# Side-chain substitutions in a minibinder against SecD

The target is the preprotein translocase subunit SecD from Pseudomonadota, possibly a single domain of it.

Target sequence: MRAEQLLPDDQDRLDAGDTTIRKGTVGAFLINARVLTDPHASTDERARAEADVLDALPALRALGLFDVLDVRDRALRAWLDAH

Starting binder sequence: PRRRYSPARAAIFSIFRRNLSSPRLRAFVRRIAGDDDDVDDDAAIERAIDLAFGPFLPPPDADGADDEEARQFARLFFRYFRPR

Folding the sequences together gives this model.
Amino acid sequence: MRAEQLLPDDQDRLDAGDTTIRKGTVGAFLINARVLTDPHASTDERARAEADVLDALPALRALGLFDVLDVRDRALRAWLDAH
Amino acid sequence: PRRRYSPARAAIFSIFRRNLSSPRLRAFVRRIAGDDDDVDDDAAIERAIDLAFGPFLPPPDADGADDEEARQFARLFFRYFRPR
Repeated sequence: MRAEQLLPDDQDRLDAGDTTIRKGTVGAFLINARVLTDPHASTDERARAEADVLDALPALRALGLFDVLDVRDRALRAWLDAH
Repeated sequence: PRRRYSPARAAIFSIFRRNLSSPRLRAFVRRIAGDDDDVDDDAAIERAIDLAFGPFLPPPDADGADDEEARQFARLFFRYFRPR
């Protein structure tokens, strides 16, 4: 029996200077973006999604995501650019 | 272990592969590889996708993998992102 395929804890996150990039950072952004553009989302759901996106912006930028992808939704793009 | 990925994962892989000239993306990919020249770019990109997208794009061999979740994630990805 071989004890291979163990993932080290450092594969769940990456530190880039002052910024931590956690596993699932981009996926979480997409879920929050759906909330921010959903007309049926409650005020509390929107506020949480906004806060979560703002907390993740340094990681998303350090990842280089926006260097290779544009955000299609015009209102969301303007909101991200303002922050 | 090749072409069993969801369409969303394959599309994201292709976007990363085509854009490795981005300094931030390349730095991220190289850091994941541990600055090890033996890890090729394709393997490093797969690690980067696993880190950045996490459980939303499970590997194709995952037991009980939810293809509906992967399809919903692909719809979100293409709804909100386009290549620069």

All structures and binding outcomes described here are computed predictions, not measurements.

## 1. Leu25→Phe + Phe81→Tyr

With Leu25→Phe + Phe81→Tyr, the binder's predicted hold on the target is essentially unchanged, and the starting design remains the parent sequence. Binder position 25 meets target Val68 with either side chain. Tyr81 only grazes target Leu69, where Phe81 lies against Phe29, Leu30, Leu65, Leu69 and Val71. New packing by binder Phe28 may offset that loss.

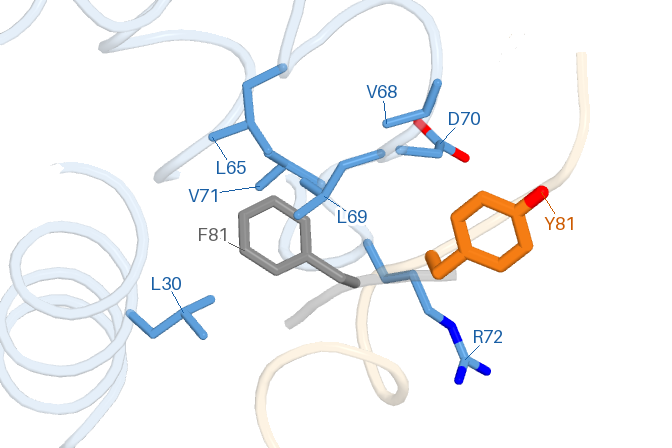
Phe81→Tyr near target Leu30, Leu65 and Leu69, with the old side chain gray, the new one orange and target residues blue. In every panel, a dashed line is a polar contact in that particular model; only those that persist from model to model count as bonds in the text.

## 2. Leu51→Lys + Tyr80→Ile + Phe81→Ile + Arg82→Asn

Upon these four substitutions, the complex is predicted to form less readily. The mutant gives up a leucine beside target Leu14, two rings on target Leu30 and a salt bridge to target Asp70. It cannot be placed reliably on the target, and no single substitution can be blamed.

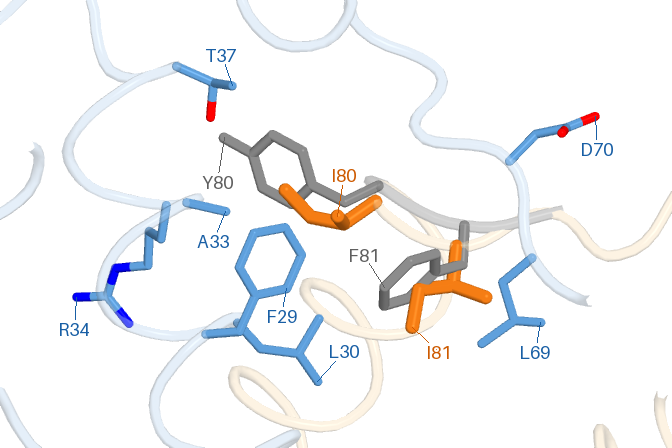
Tyr80→Ile + Phe81→Ile, with target Phe29, Leu30, Ala33 and Leu69.

## 3. Ile15→Leu

Once Ile15→Leu is made, the binder is expected to bind about as before, and the parent sequence stands. Ile15, in the binder's first helix, touches target Leu69, whereas leucine finds no lasting partner. This contact appears dispensable.

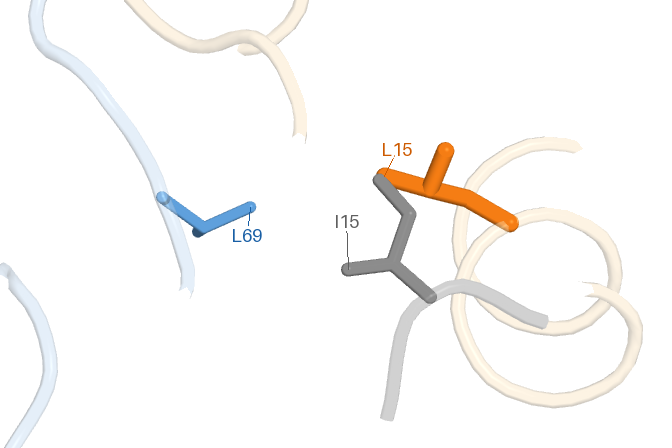
Ile15→Leu, with target Leu69.

## 4. Leu51→Asp

For this binder, Leu51→Asp is predicted to hinder binding. Leu51, in the third helix, rests against target Asp12, Arg13, Leu14 and Lys23. The mutant's pose is uncertain, but a short carboxylate plausibly sacrifices nonpolar packing while bringing negative charge near target Asp12.

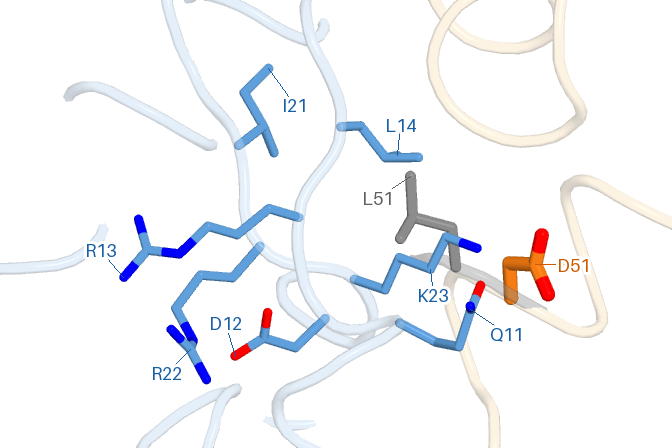
Leu51→Asp, with target Asp12, Arg13, Leu14 and Lys23.

## 5. Ala52→Leu

The computed outcome of Ala52→Leu is a large gain in binding, and this mutant becomes the parent sequence. Ala52, in the third helix, touches target Val26 and forms backbone hydrogen bonds with Thr25 and Val26. Leucine instead reaches target Leu63, while binder Phe28 gains contact with target Gly64, Leu65 and Val68. The longer side chain probably fills hydrophobic space that a methyl group leaves empty.

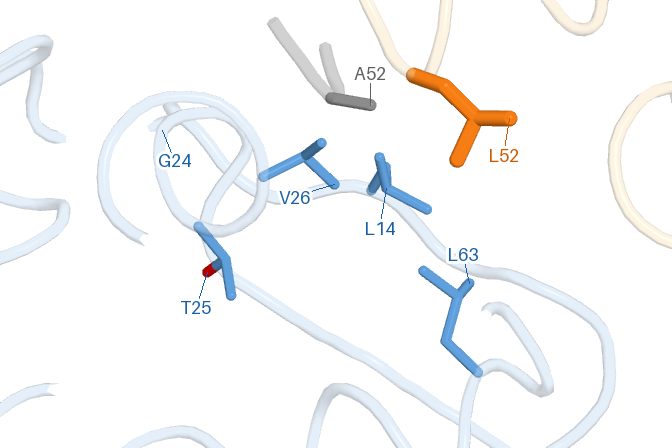
Ala52→Leu, with target Leu14, Val26 and Leu63.

## 6. Leu25→Met + Phe78→Leu

With Leu25→Met + Phe78→Leu, the modelled hold on the target tightens, and both substitutions are carried forward. Their own contacts do not explain the gain: position 25 still meets target Val68, and position 78 still skims target Arg72. The effect may be indirect, since binder Arg31 gains a hydrogen bond to the backbone of target Ala62, and binder Phe81 reaches target Val26.

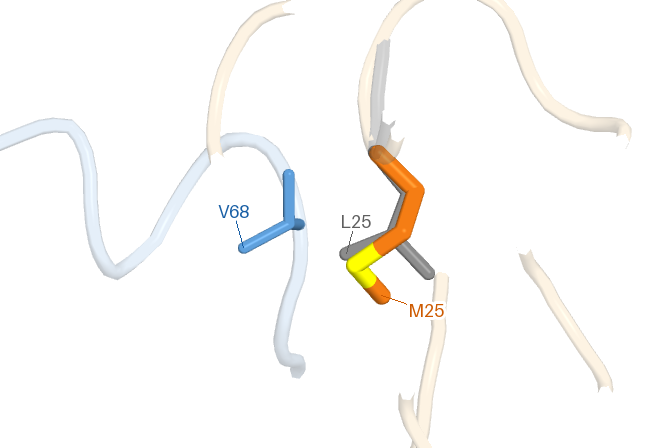
Leu25→Met, with target Val68.

## 7. Phe73→Leu + Phe81→Val

Upon Phe73→Leu + Phe81→Val, the complex is expected to form far less readily. Leu73, in the fourth helix, keeps contact with target Leu30 and adds Gly27. On the binder's strand, Val81 retains target Leu69 but loses Val26, Phe29, Leu30 and Leu65. Withdrawal from this hydrophobic patch is the likelier cause, although the pair does not isolate it.

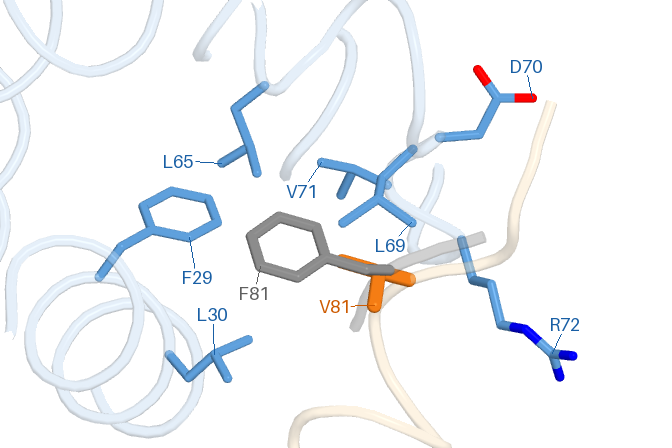
Phe81→Val, with target Phe29, Leu30, Leu65 and Leu69.

## 8. Leu51→Ile + Arg84→Glu

Once it carries Leu51→Ile + Arg84→Glu, the binder is predicted to bind more loosely. The β-branched Ile51 scarcely reaches target Leu14, against which leucine packs. At the binder's C-terminus, Glu84 loses arginine's hydrogen bond to the backbone of target Phe66 and sets a like charge beside target Asp70. Either change could contribute.

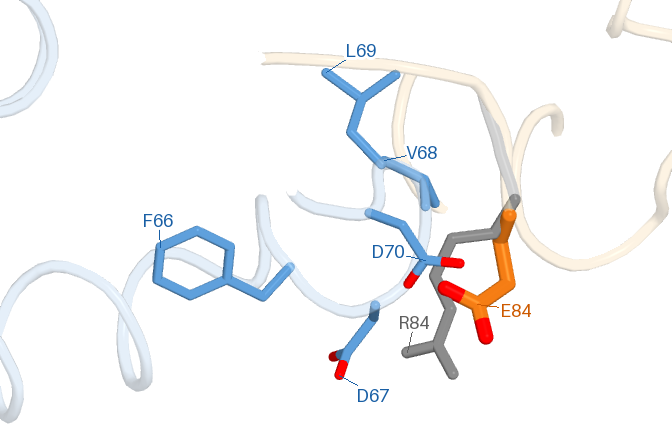
Arg84→Glu, with target Phe66, Val68 and Asp70.

## 9. Ile15→Phe

For this binder, Ile15→Phe hinders predicted binding. Ile15 has no persistent target contact in the current parent sequence, and the larger ring reaches target Leu69. However, binder Arg31 loses contacts with target Ala16 and Ala62, and binder Tyr80 leaves target Leu30. These losses may outweigh the local gain.

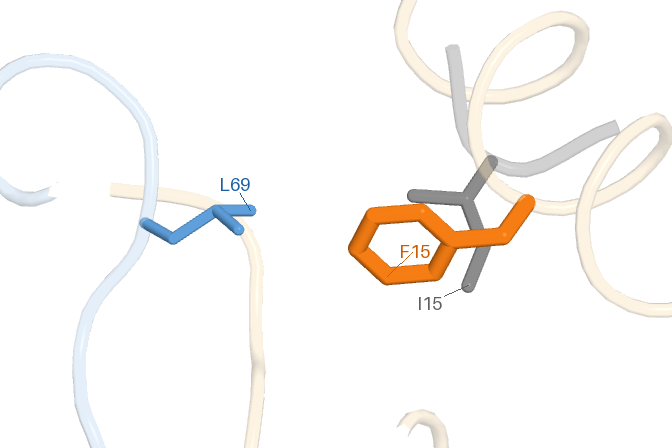
Ile15→Phe, with target Leu69.

## 10. Arg24→Met + Phe81→Tyr

The modelled outcome of Arg24→Met + Phe81→Tyr is a large loss of binding. Met24, in the second helix, rests on target Asp67, which arginine only brushes. Tyr81 keeps just Leu69 of the target's hydrophobic patch, perhaps because its hydroxyl is costly to bury. Yet mutant 1 tolerates the same tyrosine, so the loss may depend on the surrounding sequence or on removing Arg24.

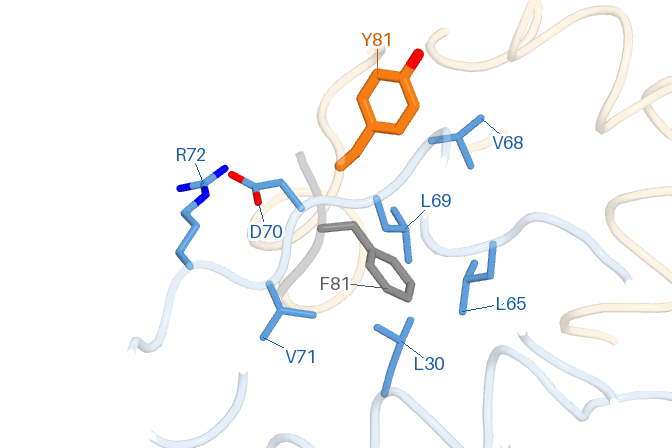
Phe81→Tyr, with target Leu30, Leu65 and Leu69.

## 11. Phe73→Ile

With Phe73→Ile, the computed hold on the target is much the same, and the parent sequence is retained. The side chain trades contact with target Leu30 for Gly27 and Ile31 on the same helix. An aliphatic group apparently serves this surface as well as a ring.

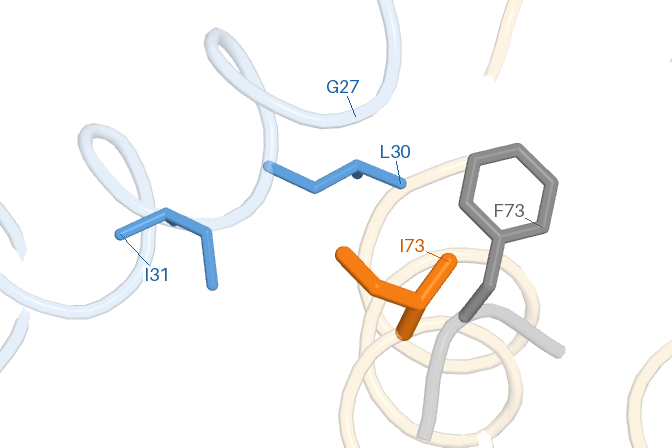
Phe73→Ile, with target Gly27, Leu30 and Ile31.

## 12. Phe28→Gln

Upon Phe28→Gln, the complex is predicted to assemble less readily. From the binder's second helix, Phe28 covers target Leu63, Gly64, Leu65 and Val68, whereas glutamine touches only Asp67. A polar amide seems a poor match for this largely nonpolar surface.

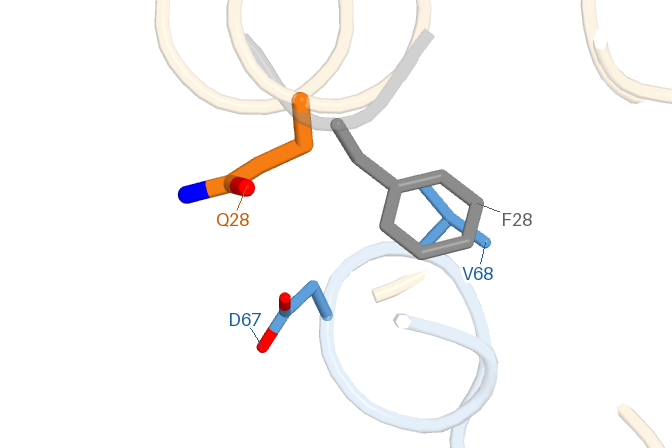
Phe28→Gln near target Asp67 and Val68, with the old binder superimposed on the new pose.

## 13. Leu52→Phe + Pro55→Leu + Phe56→Ile + Phe81→Tyr

Once these four substitutions are made, the binder is expected to bind far more loosely. In the parent sequence, Leu52 spans target Leu14 and Leu63, the loop residues Pro55 and Phe56 cover target Leu6, Leu7, Lys23, Gly24 and Gly27, and Phe81 occupies its hydrophobic patch. Several packing sites thus change at once, and with no dependable pose for the mutant the cause remains unresolved.

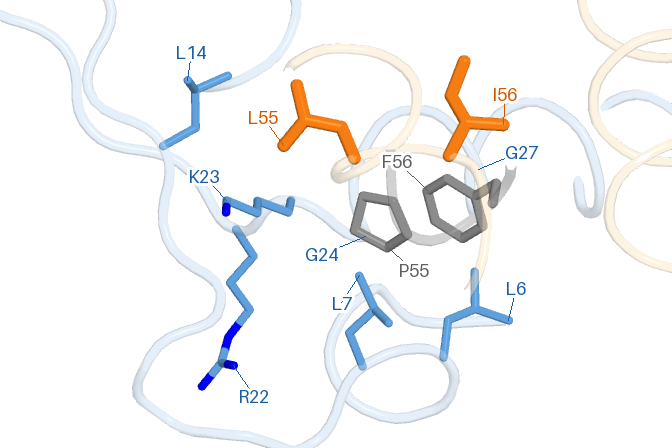
Pro55→Leu + Phe56→Ile near target Leu6, Leu7, Lys23 and Gly27, with the mutant superimposed on the earlier design's pose.

## 14. Met25→Val + Tyr80→Ser

For this binder, Met25→Val + Tyr80→Ser is computed to hinder binding severely. Val25 still meets target Val68. Ser80, in the fourth helix, keeps the backbone hydrogen bond with target Arg72 but loses tyrosine's packing against Leu30, Ala33, Arg34 and Thr37, along with its hydrogen bond to Thr37. Uncovering this face of the target helix probably contributes to the loss.

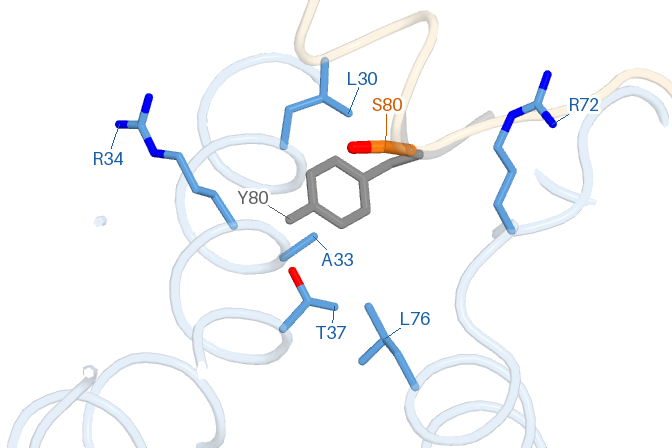
Tyr80→Ser, with target Leu30, Ala33, Arg34 and Thr37.

## 15. Phe73→Tyr

The predicted outcome of Phe73→Tyr is a large loss of binding. The ring shifts from target Leu30 to Ile31, and binder Arg31 loses hydrogen bonds to the backbones of target Ala16 and Ala62. Since isoleucine is tolerated here, the likely difficulty is accommodating a hydroxyl against a nonpolar surface.

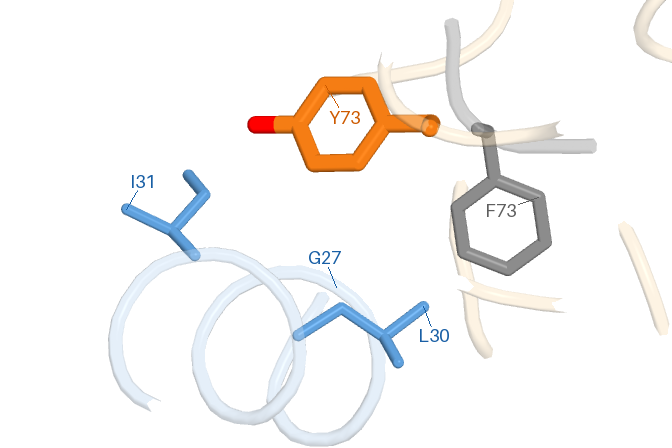
Phe73→Tyr, with target Gly27, Leu30 and Ile31.

## 16. Arg84→Glu

With Arg84→Glu alone, the modelled hold on the target loosens. The backbone hydrogen bond with target Val68 survives, but the bond to Phe66 and the packing against Asp67 and Leu69 disappear. Repulsion from target Asp70 probably adds to the cost. This substitution could suffice to explain mutant 8.

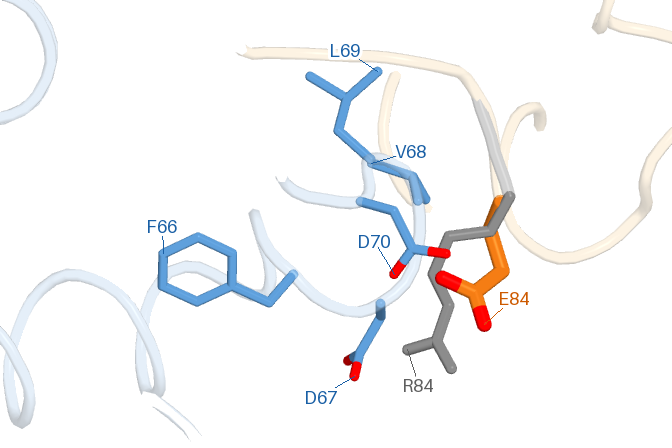
Arg84→Glu, with target Phe66 through Asp70.

## 17. Arg24→Trp + Leu51→Tyr + Leu76→Gln + Arg84→Leu

Upon these four substitutions, the complex is expected to form much less readily. Trp24 hardly meets the target, Gln76 keeps target Arg34 but loses Leu30, and Leu84 lacks the hydrogen bond to target Phe66. Tyr51 gains extensive packing and hydrogen bonds to the backbones of target Asp12, Leu14, Ile21 and Lys23. Richer contacts at one site evidently need not make up for changes elsewhere.

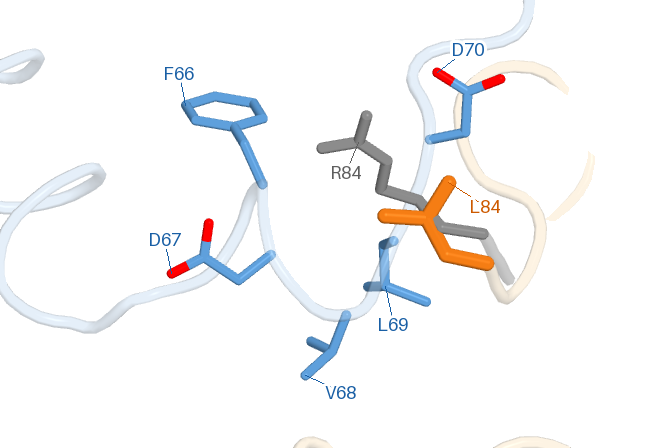
Arg84→Leu, with target Phe66 through Asp70.

## 18. Ile15→Phe + Phe73→Ile + Leu78→Phe + Tyr80→Leu

Once these four substitutions are made, the binder is predicted to bind more tightly, and all are kept. Phe15 reaches target Leu69, Ile73 spans target Gly27, Leu30 and Ile31, and the backbone of the restored Phe78 hydrogen-bonds to target Arg72. Leu80 gives up target Arg34 and Thr37 but, unlike serine, still covers Leu30 and Ala33. Singly, Ile15→Phe is unfavorable and Phe73→Ile neutral, so the gain presumably arises from positions 78 and 80 or from the combination.

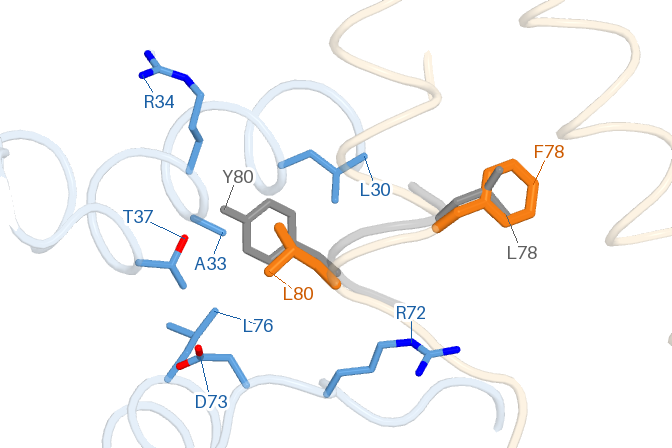
Tyr80→Leu + Leu78→Phe, with target Leu30, Ala33 and Arg72.

## What the predictions favor

Mutant 18 is the best design overall, with far better predicted binding than the start and a confidently modelled interface. Its net changes are Ile15→Phe + Leu25→Met + Ala52→Leu + Phe73→Ile + Tyr80→Leu.

Final binder sequence: PRRRYSPARAAIFSFFRRNLSSPRMRAFVRRIAGDDDDVDDDAAIERAIDLLFGPFLPPPDADGADDEEARQIARLFFRLFRPR

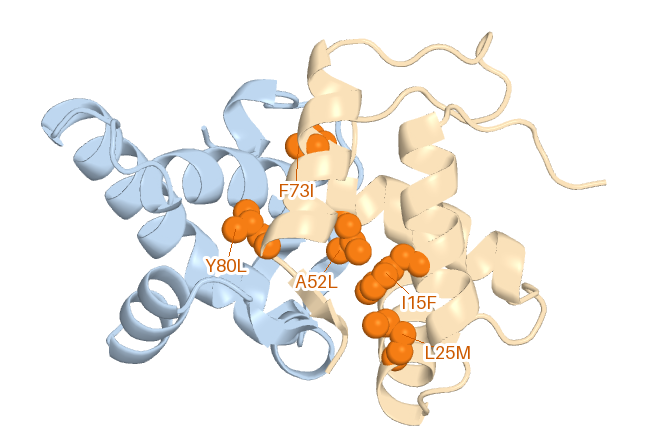
The final complex, with the target pale blue, the binder pale orange and side chains that differ from the start as orange spheres.

The predictions favor nonpolar coverage of the target's helices. The clearest preferences are leucine over alanine at binder position 52, against target Val26 and Leu63, and phenylalanine over glutamine at 28, across target Leu63 to Leu65 and Val68. Position 73 accepts phenylalanine or isoleucine. Evidence from combined substitutions supports phenylalanine at 81, in the patch around target Phe29 and Leu65, and tyrosine or leucine at 80. Methionine at 25 suits target Val68, though its contribution is never isolated.

Around this core, the favored design keeps Leu51 on target Leu14 and pairs its C-terminal backbone with target Val68, Asp70 and Arg72, while binder Arg82 and Arg84 form salt bridges with target Asp70. The predictions disfavor acidic residues at binder positions 51 and 84, tyrosine at 73 and phenylalanine introduced alone at 15. With less certainty, they also argue against small side chains at 80 or 81 and tyrosine at 81.